Designing a nanobody against a bacterial virulence factor domain

Our target is a bacterial protein annotated as containing a virulence factor domain, and the sequence here may be just one domain of it.

Target sequence: MLYDRASCNHLNSRDTDLMAEYQILSWHEIPAQIRVKDDEGRVQFELSPRFQEKIDEEAMKRGLAGSDEYLEGWKWGKKVQREGSAKEVAEALRQELEAAFEQ

Starting nanobody: DVQLVESGGGSVQAGGSLRLSCAASGKTSSIKTVGWFRQAPGKEREGVAAGRISGTFTYYADSVKGRFTVSLDNAENTVYLQMNSLKPEDTALYYCAAGDSSYIGQIFLDGSNYWGQGTQVTVSS

Predicted structure:
Amino acid sequence: MLYDRASCNHLNSRDTDLMAEYQILSWHEIPAQIRVKDDEGRVQFELSPRFQEKIDEEAMKRGLAGSDEYLEGWKWGKKVQREGSAKEVAEALRQELEAAFEQ
Amino acid sequence: DVQLVESGGGSVQAGGSLRLSCAASGKTSSIKTVGWFRQAPGKEREGVAAGRISGTFTYYADSVKGRFTVSLDNAENTVYLQMNSLKPEDTALYYCAAGDSSYIGQIFLDGSNYWGQGTQVTVSS
């Protein structure tokens, strides 16, 4: 993971000047991987293995495992802007998505 | 830092067989998924087969299922594609791809994968 951050100053405070853009790779509604970038760097990571296990289970239950229809379920989501550095947004997203898995 | 070299392409009559190889070198310990893709003239590149290095989940395109088989030789860092019962519509430039993600779906959508230069397969009727 490579991340490089420049300092902001005065009117360029973090609250208004640091925005990150993220996308979530999902199979249908089940997230799997996140990528986040800001002006200074990029962060990309996989969610915990239980997400992969759930995707496999759902694909099998729907009869899609090993088929073209299974592949059609994989998509990078829309680009979303979120306040914070790439590192901060990535960690927040990780926590939110891991916690939501139990719901 | 990962290099992939395909080989084994060639010309064959319909009904014949070919075995493609994809040798990986460099920092191969990061590879978790591998796949085979193909591109016919004037068409978009399409996925043919993919799987995890672990071998626990393998995808085959419907058009090749039952005819093509992916296998691995971890000792030689090589992925194979056994192609049987070849048809003229299998004619294409075949590419090997490798990714550092456990999710085989990412290999089809993300441009950050490693790619070989391709090997030509031509199937005549």

The site combines helices (F51, Q52, I55, D56, D68, Y70, L71), strands (L25, A32, Q33, E46, W74, W76) and a loop (A65, G66, S67). The nanobody meets it mainly with CDR2 and CDR3. Numbering runs sequentially along each chain and follows no antibody scheme.

Every structure and every effect on binding that we discuss is computed, not measured. All replacements are in the binder, and we compare each design with the parent, the best design up to that point.

1. We begin in CDR2 with T56D, which gives a large predicted gain. The threonine has no stable contact, and the new aspartate lies near the target's own D56, a pairing of like charges that hardly explains the result. However, binder F57 now rests against target D56, and binder Y59 against target D68, so the benefit may come from how the loop settles. T56D is carried forward.

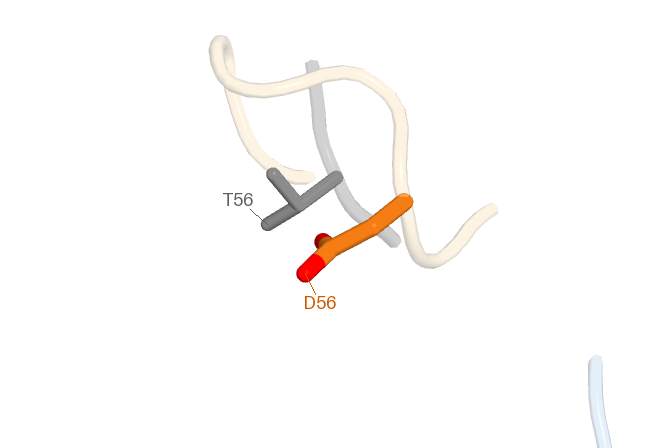
T56D, with no target residue near enough to draw; close-ups show the old side chain in gray, the new in orange and target residues in blue. Each close-up shows one of several predicted models, with close polar atoms joined by dashes; only those that persist from model to model count as bonds in the text.

2. In CDR3, L109Y+D110G is strongly disfavored by the calculation. The leucine lies against target W74 and W76; the tyrosine contacts L71 and W74, with a backbone hydrogen bond to W76. The aspartate only grazes target R35, Q44 and W76, while the glycine's backbone bonds to Q44. Elsewhere, binder S102 and Y103 lose hydrogen bonds to target E46 and Q52. A bulkier ring beside a flexible glycine may unsettle the loop.

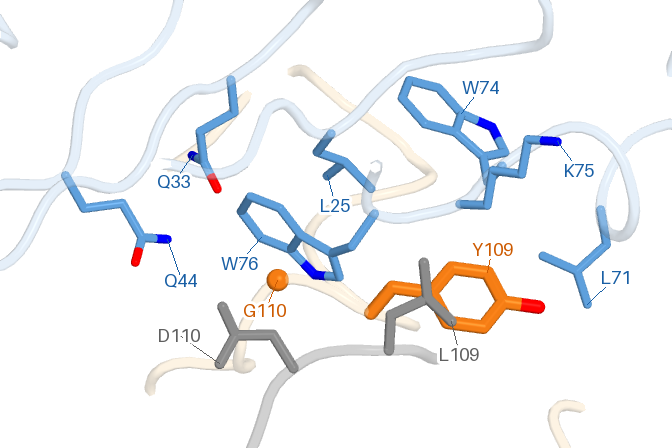
L109Y+D110G, with target Q44, L71, W74 and W76.

3. Y59L+D100Y, spanning CDR2 and CDR3, brings a large predicted loss. In the parent, binder Y59 covers target S67, D68 and L71 and hydrogen-bonds to D68, whereas binder D100 merely brushes target E46. The variant cannot be placed reliably on the target. Leucine lacks both the ring and the hydroxyl, a plausible cause, but the new tyrosine at 100 may also contribute.

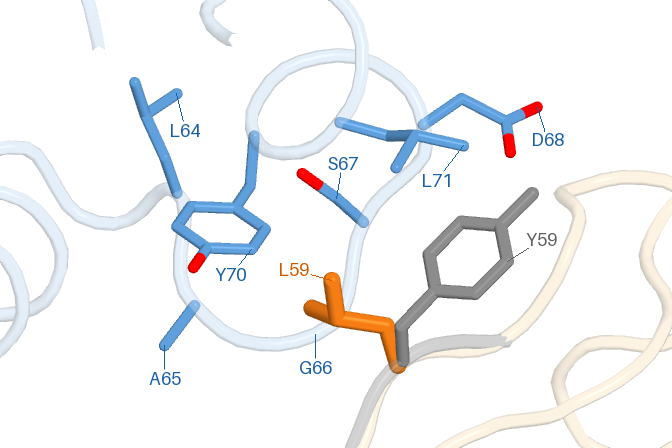
Y59L laid onto the parent's pose, with target S67, D68 and L71.

4. The calculation favors the CDR3 pair G105V+Q106N. Glycine scarcely reaches target L71 and W74, but valine puts a nonpolar side chain against the W74 ring. The shorter asparagine keeps glutamine's hydrogen bond to target Q33 and gives up contact with L25. Binder S101 and S102 lose hydrogen bonds to target Q33 and E46, respectively. The added packing may outweigh that, though neither replacement is tested alone. Both join the parent.

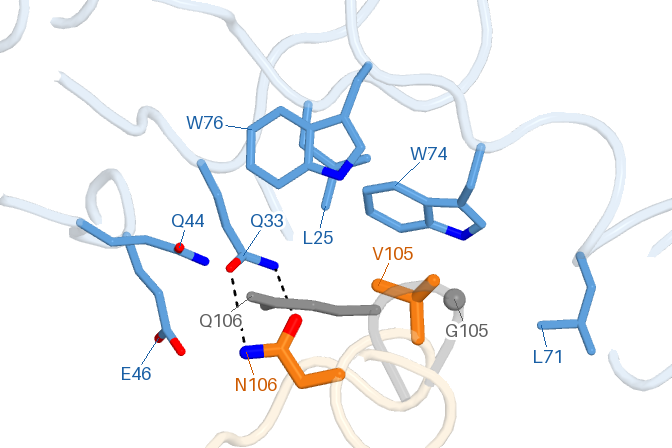
G105V+Q106N, with target L25, Q33, L71 and W74.

5. With I53A in CDR2, we see a predicted loss. Neither isoleucine nor alanine makes a lasting contact with the target, although binder Y59 slips away from target G66. Any effect is probably indirect, through the shape of the loop in this particular parent.

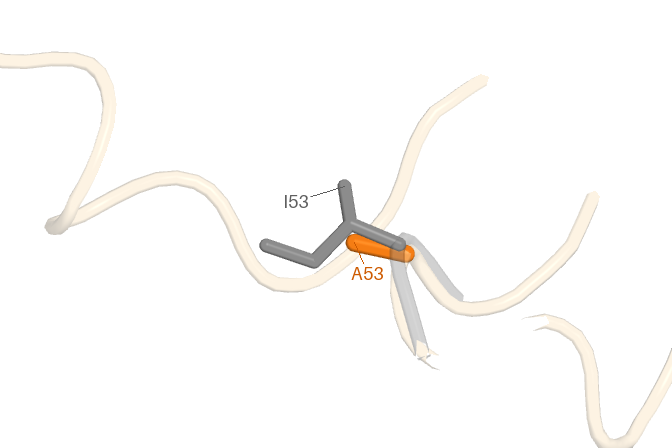
I53A, with no target residue close enough to draw.

6. S102M+V105T, both in CDR3, produces a large predicted loss. Methionine lies against target Q52, which serine only skims, and threonine contacts target W74 just as valine does. So more contact is not automatically better. Methionine may be too bulky here, or threonine's hydroxyl may suit the aromatic surface less well than a methyl group; this pair cannot tell us which.

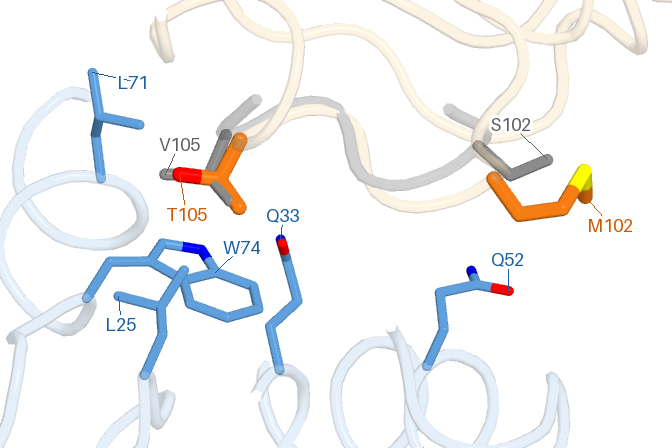
S102M+V105T, with target Q52 and W74.

7. Y103I, in the middle of CDR3, is disfavored by the calculation. The tyrosine spans target A32, Q33, E46, Q52 and W74, and hydrogen-bonds with Q52 through both its side chain and its backbone. Isoleucine keeps the other neighbors but loses Q52, as does binder R52. We can infer that the long ring and its hydroxyl help tie the target's strands and helix into one binding surface.

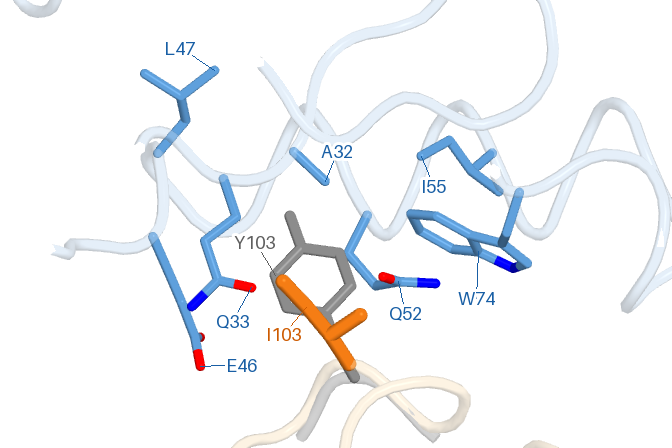
Y103I, with target A32, Q33, E46, Q52 and W74.

8. For N106A in CDR3, the result is a large predicted loss. Asparagine hydrogen-bonds to target Q33, while alanine has no polar group and hardly reaches it. Binder S101 picks up a bond to Q33, and binder S102 bonds to target E46 and Q52, but these do not compensate. That suggests the amide at 106 matters in its own right.

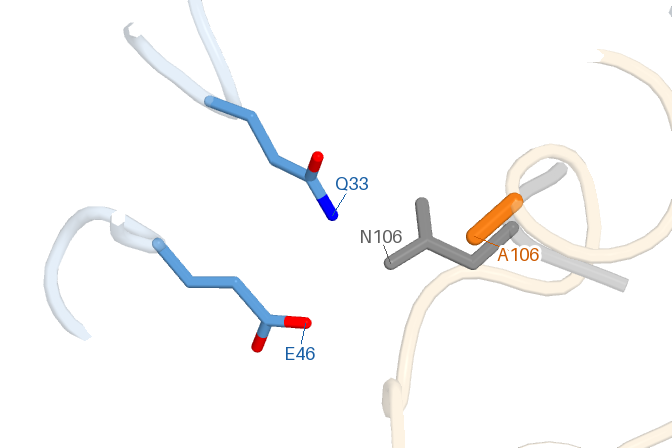
N106A, with target Q33 and E46.

9. Moving to CDR1, T33S yields a predicted gain. Neither residue is in steady contact with the target. What changes is CDR3, where binder S102 gains a hydrogen bond to target Q52 and binder I104 settles against target Y70. Removing a methyl group may give that loop room to adjust. We keep T33S.

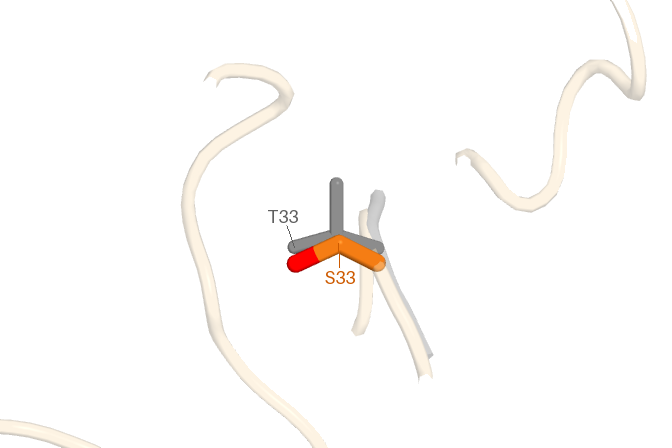
T33S, with no target residue within drawing range.

10. The calculation disfavors F108Y+L109H in CDR3. Tyrosine sits against target L71 as phenylalanine does, and histidine, like leucine, only brushes target L25 and W76. Binder Y103 loses its backbone hydrogen bond to target Q52. Both replacements add polarity beside largely nonpolar side chains, which may be the cost, but their shares cannot be separated here.

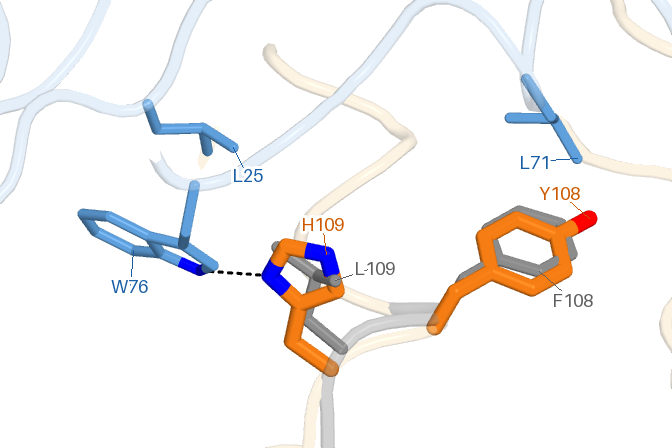
F108Y+L109H, with target L25, L71 and W76.

11. A large predicted loss follows S101D in CDR3. Serine hydrogen-bonds to target E46; aspartate bonds to Q33 instead and brings a negative charge close to E46. Binder S102 and Y103 lose bonds to target Q52, and binder I104 leaves target Y70. Repulsion probably shifts the loop, and a new salt bridge from binder D110 to target R35 does not make up for it.

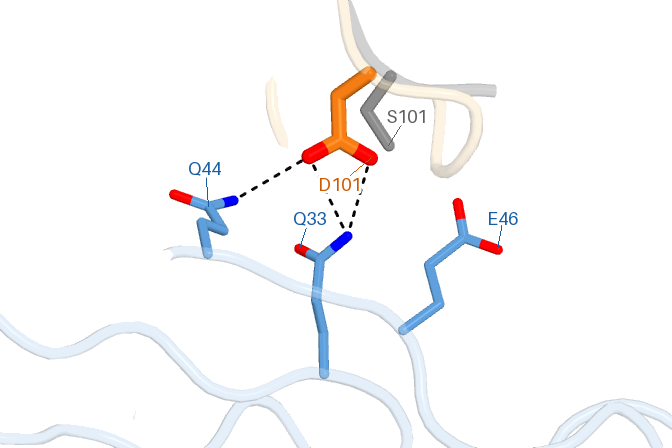
S101D, with the parent laid onto the new pose, beside target Q33, Q44 and E46.

12. F57L+S101R, in CDR2 and CDR3, is heavily disfavored by the calculation. In the parent, binder F57 lies across target D56, A65 and Y70, and binder S101 bonds to target E46. No dependable pose emerges for the variant. Arginine might seem a natural partner for glutamate, but it may be too long here, or leucine may fail to fill the ring's place.

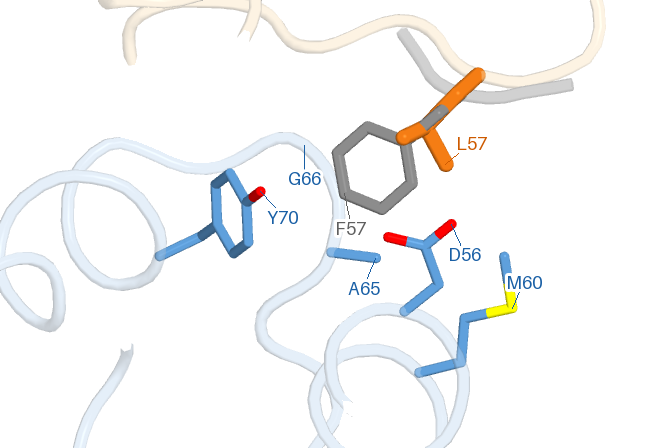
F57L laid onto the parent's pose, with target D56, A65 and Y70.

13. Pairing I53A in CDR2 with I107L in CDR3, as I53A+I107L, gives a predicted gain. Neither position holds a stable target contact before or after, and binder I104 comes away from target Y70, so the contacts offer no explanation. Recall that I53A alone is a predicted loss in design 5. The difference could reflect I107L, the T33S now present, or the combination. Both replacements are carried forward.

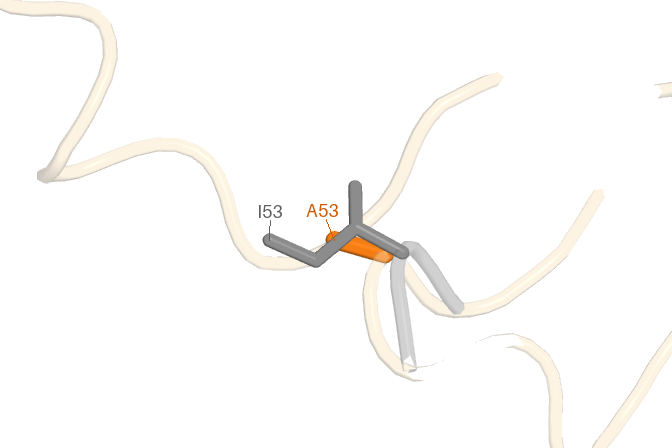
I53A, with no target residue near enough to appear.

14. T58S+F108Y, again spanning CDR2 and CDR3, comes out as a predicted loss. Threonine and serine both just graze target G66, and both rings rest against target L71. Binder K65, in the framework, gains a hydrogen bond to the backbone of target G66. These small changes in contact do not account for the outcome.

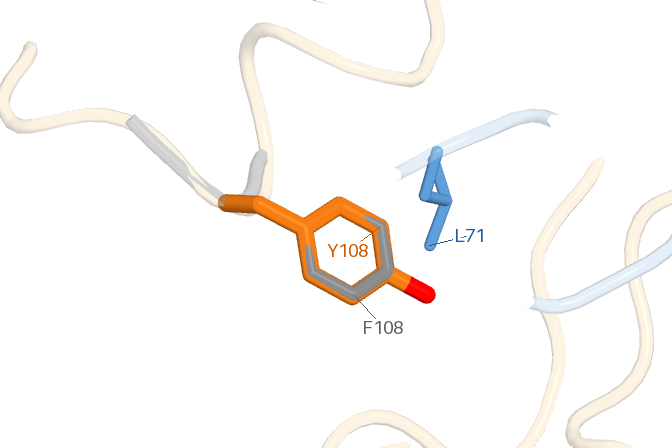
F108Y, with target L71.

15. On its own, F108Y is disfavored by the calculation. The ring still meets target L71, and binder K65 again bonds to target G66, but binder Y59 loses its packing against target D68. The added hydroxyl finds no bonding partner on the target, so it may add polarity for no return. This replacement could also account for some of the predicted losses in designs 10 and 14.

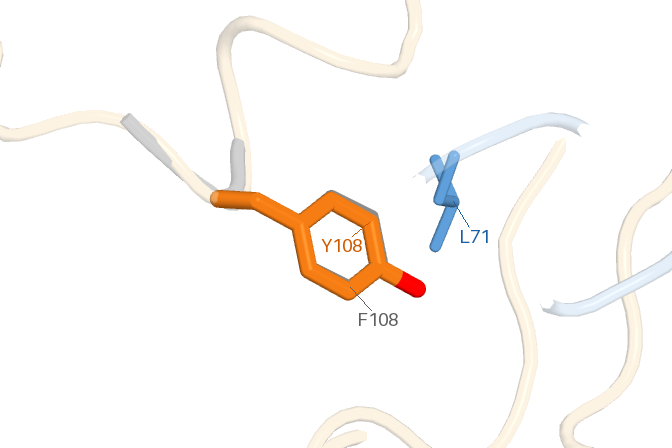
F108Y alone, beside target L71.

16. F108H leads to a predicted loss. Histidine keeps the contact with target L71, and the bond from binder K65 to target G66 reappears. With tyrosine and histidine both falling short, the likely lesson is that this leucine is best matched by a wholly nonpolar ring.

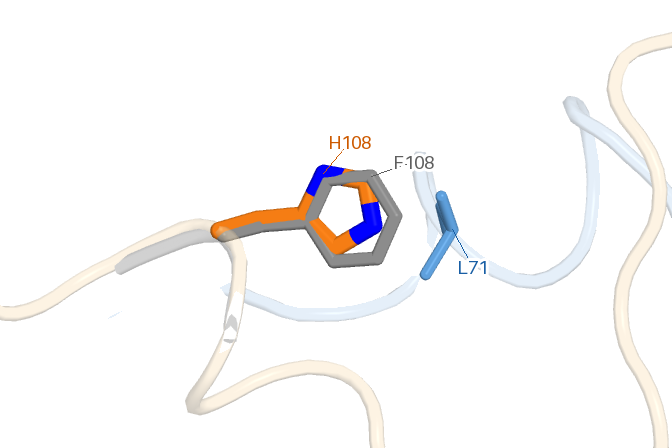
F108H, with target L71.

17. The calculation strongly disfavors S102Y in CDR3. Serine hydrogen-bonds to target Q52, whereas tyrosine makes only glancing contact, and binder Y103 loses its backbone bond to Q52. Binder Y59 and Y60 also lose their hold on target G66, although binder K65 gains a bond there. A large side chain seems to disturb the fit well beyond its own position, in keeping with the methionine in design 6.

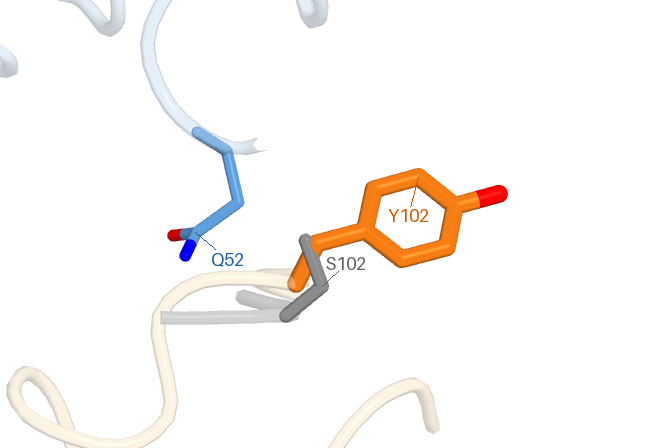
S102Y, with target Q52.

18. With F57Y+F108S, in CDR2 and CDR3, the predicted loss is large. In the parent, binder F57 covers target D56, A65, G66 and Y70, and binder F108 covers target L71. The variant's position on the target is uncertain. Serine removes a nonpolar ring, which fits the pattern at 108, but the extra hydroxyl at 57 may cost something too.

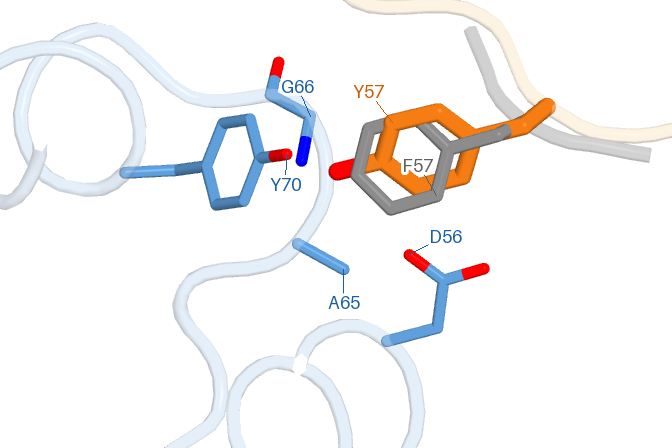
F57Y laid onto the parent's pose, with target D56, A65, G66 and Y70.

19. F57K+Y59A, both in CDR2, is strongly disfavored by the calculation. Together, the parent's two rings cover target D56 and much of the stretch from A65 to L71, with binder Y59 hydrogen-bonding to target D68. The variant has no trustworthy pose. A flexible, charged lysine and a small alanine probably cannot replace that broad surface, even with acidic target residues nearby.

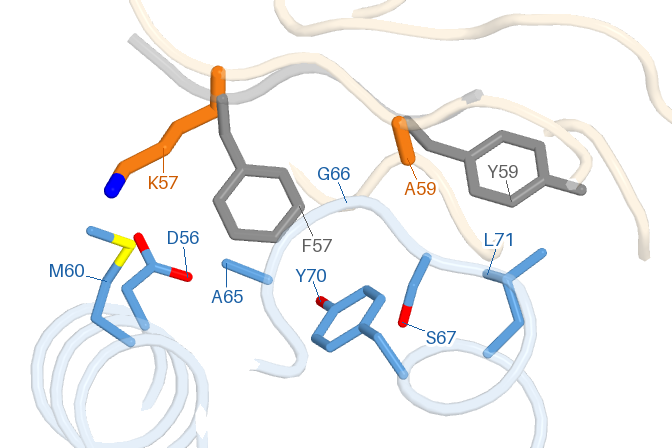
F57K+Y59A laid onto the parent's pose, with target D56, A65, G66, S67, Y70 and L71.

The best design overall is design 13, carrying T33S+I53A+T56D+G105V+Q106N+I107L. It shows a large predicted gain over the start, and its interface is modelled with confidence.

Final nanobody: DVQLVESGGGSVQAGGSLRLSCAASGKTSSIKSVGWFRQAPGKEREGVAAGRASGDFTYYADSVKGRFTVSLDNAENTVYLQMNSLKPEDTALYYCAAGDSSYIVNLFLDGSNYWGQGTQVTVSS

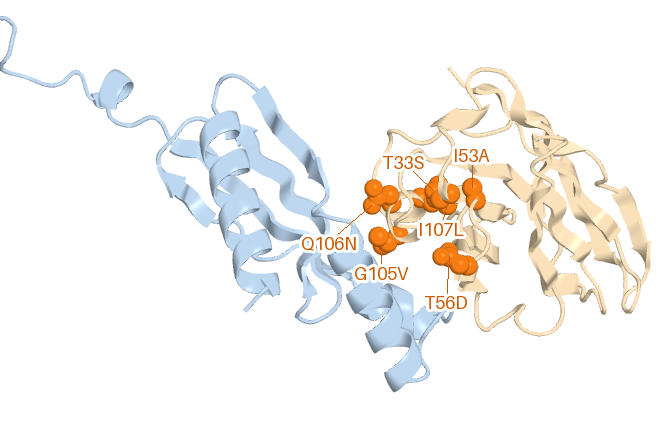
The whole final complex, with the target in pale blue, the binder in pale orange and the side chains that differ from the start as orange spheres.

So what does this target want? In and around CDR2, the predictions favor keeping the rings of binder F57 and Y59 over the target's stretch from A65 to L71, with the Y59 hydroxyl available to D68. That evidence comes entirely from paired replacements. Binder R52 forms a salt bridge with target D56, and binder Y60 pairs backbone to backbone with target G66, though neither is tested by replacement.

In CDR3, the predictions favor small, neutral hydrogen-bonding side chains: serine at 101 for target E46, serine at 102 for Q52, and asparagine at 106 for Q33. They favor tyrosine at 103, reaching from the strands to Q52, and phenylalanine at 108 against L71. Valine at 105 against W74 arrives together with the asparagine, and leucine at 109 lies against L25. Positions with little direct contact also count, notably aspartate at 56 and serine at 33.

The calculations argue against a negative charge at 101, bulk at 102, losing the amide at 106, a more polar residue at 108, and stripping the rings from CDR2. Whether any of these nanobodies really binds remains a question for experiment.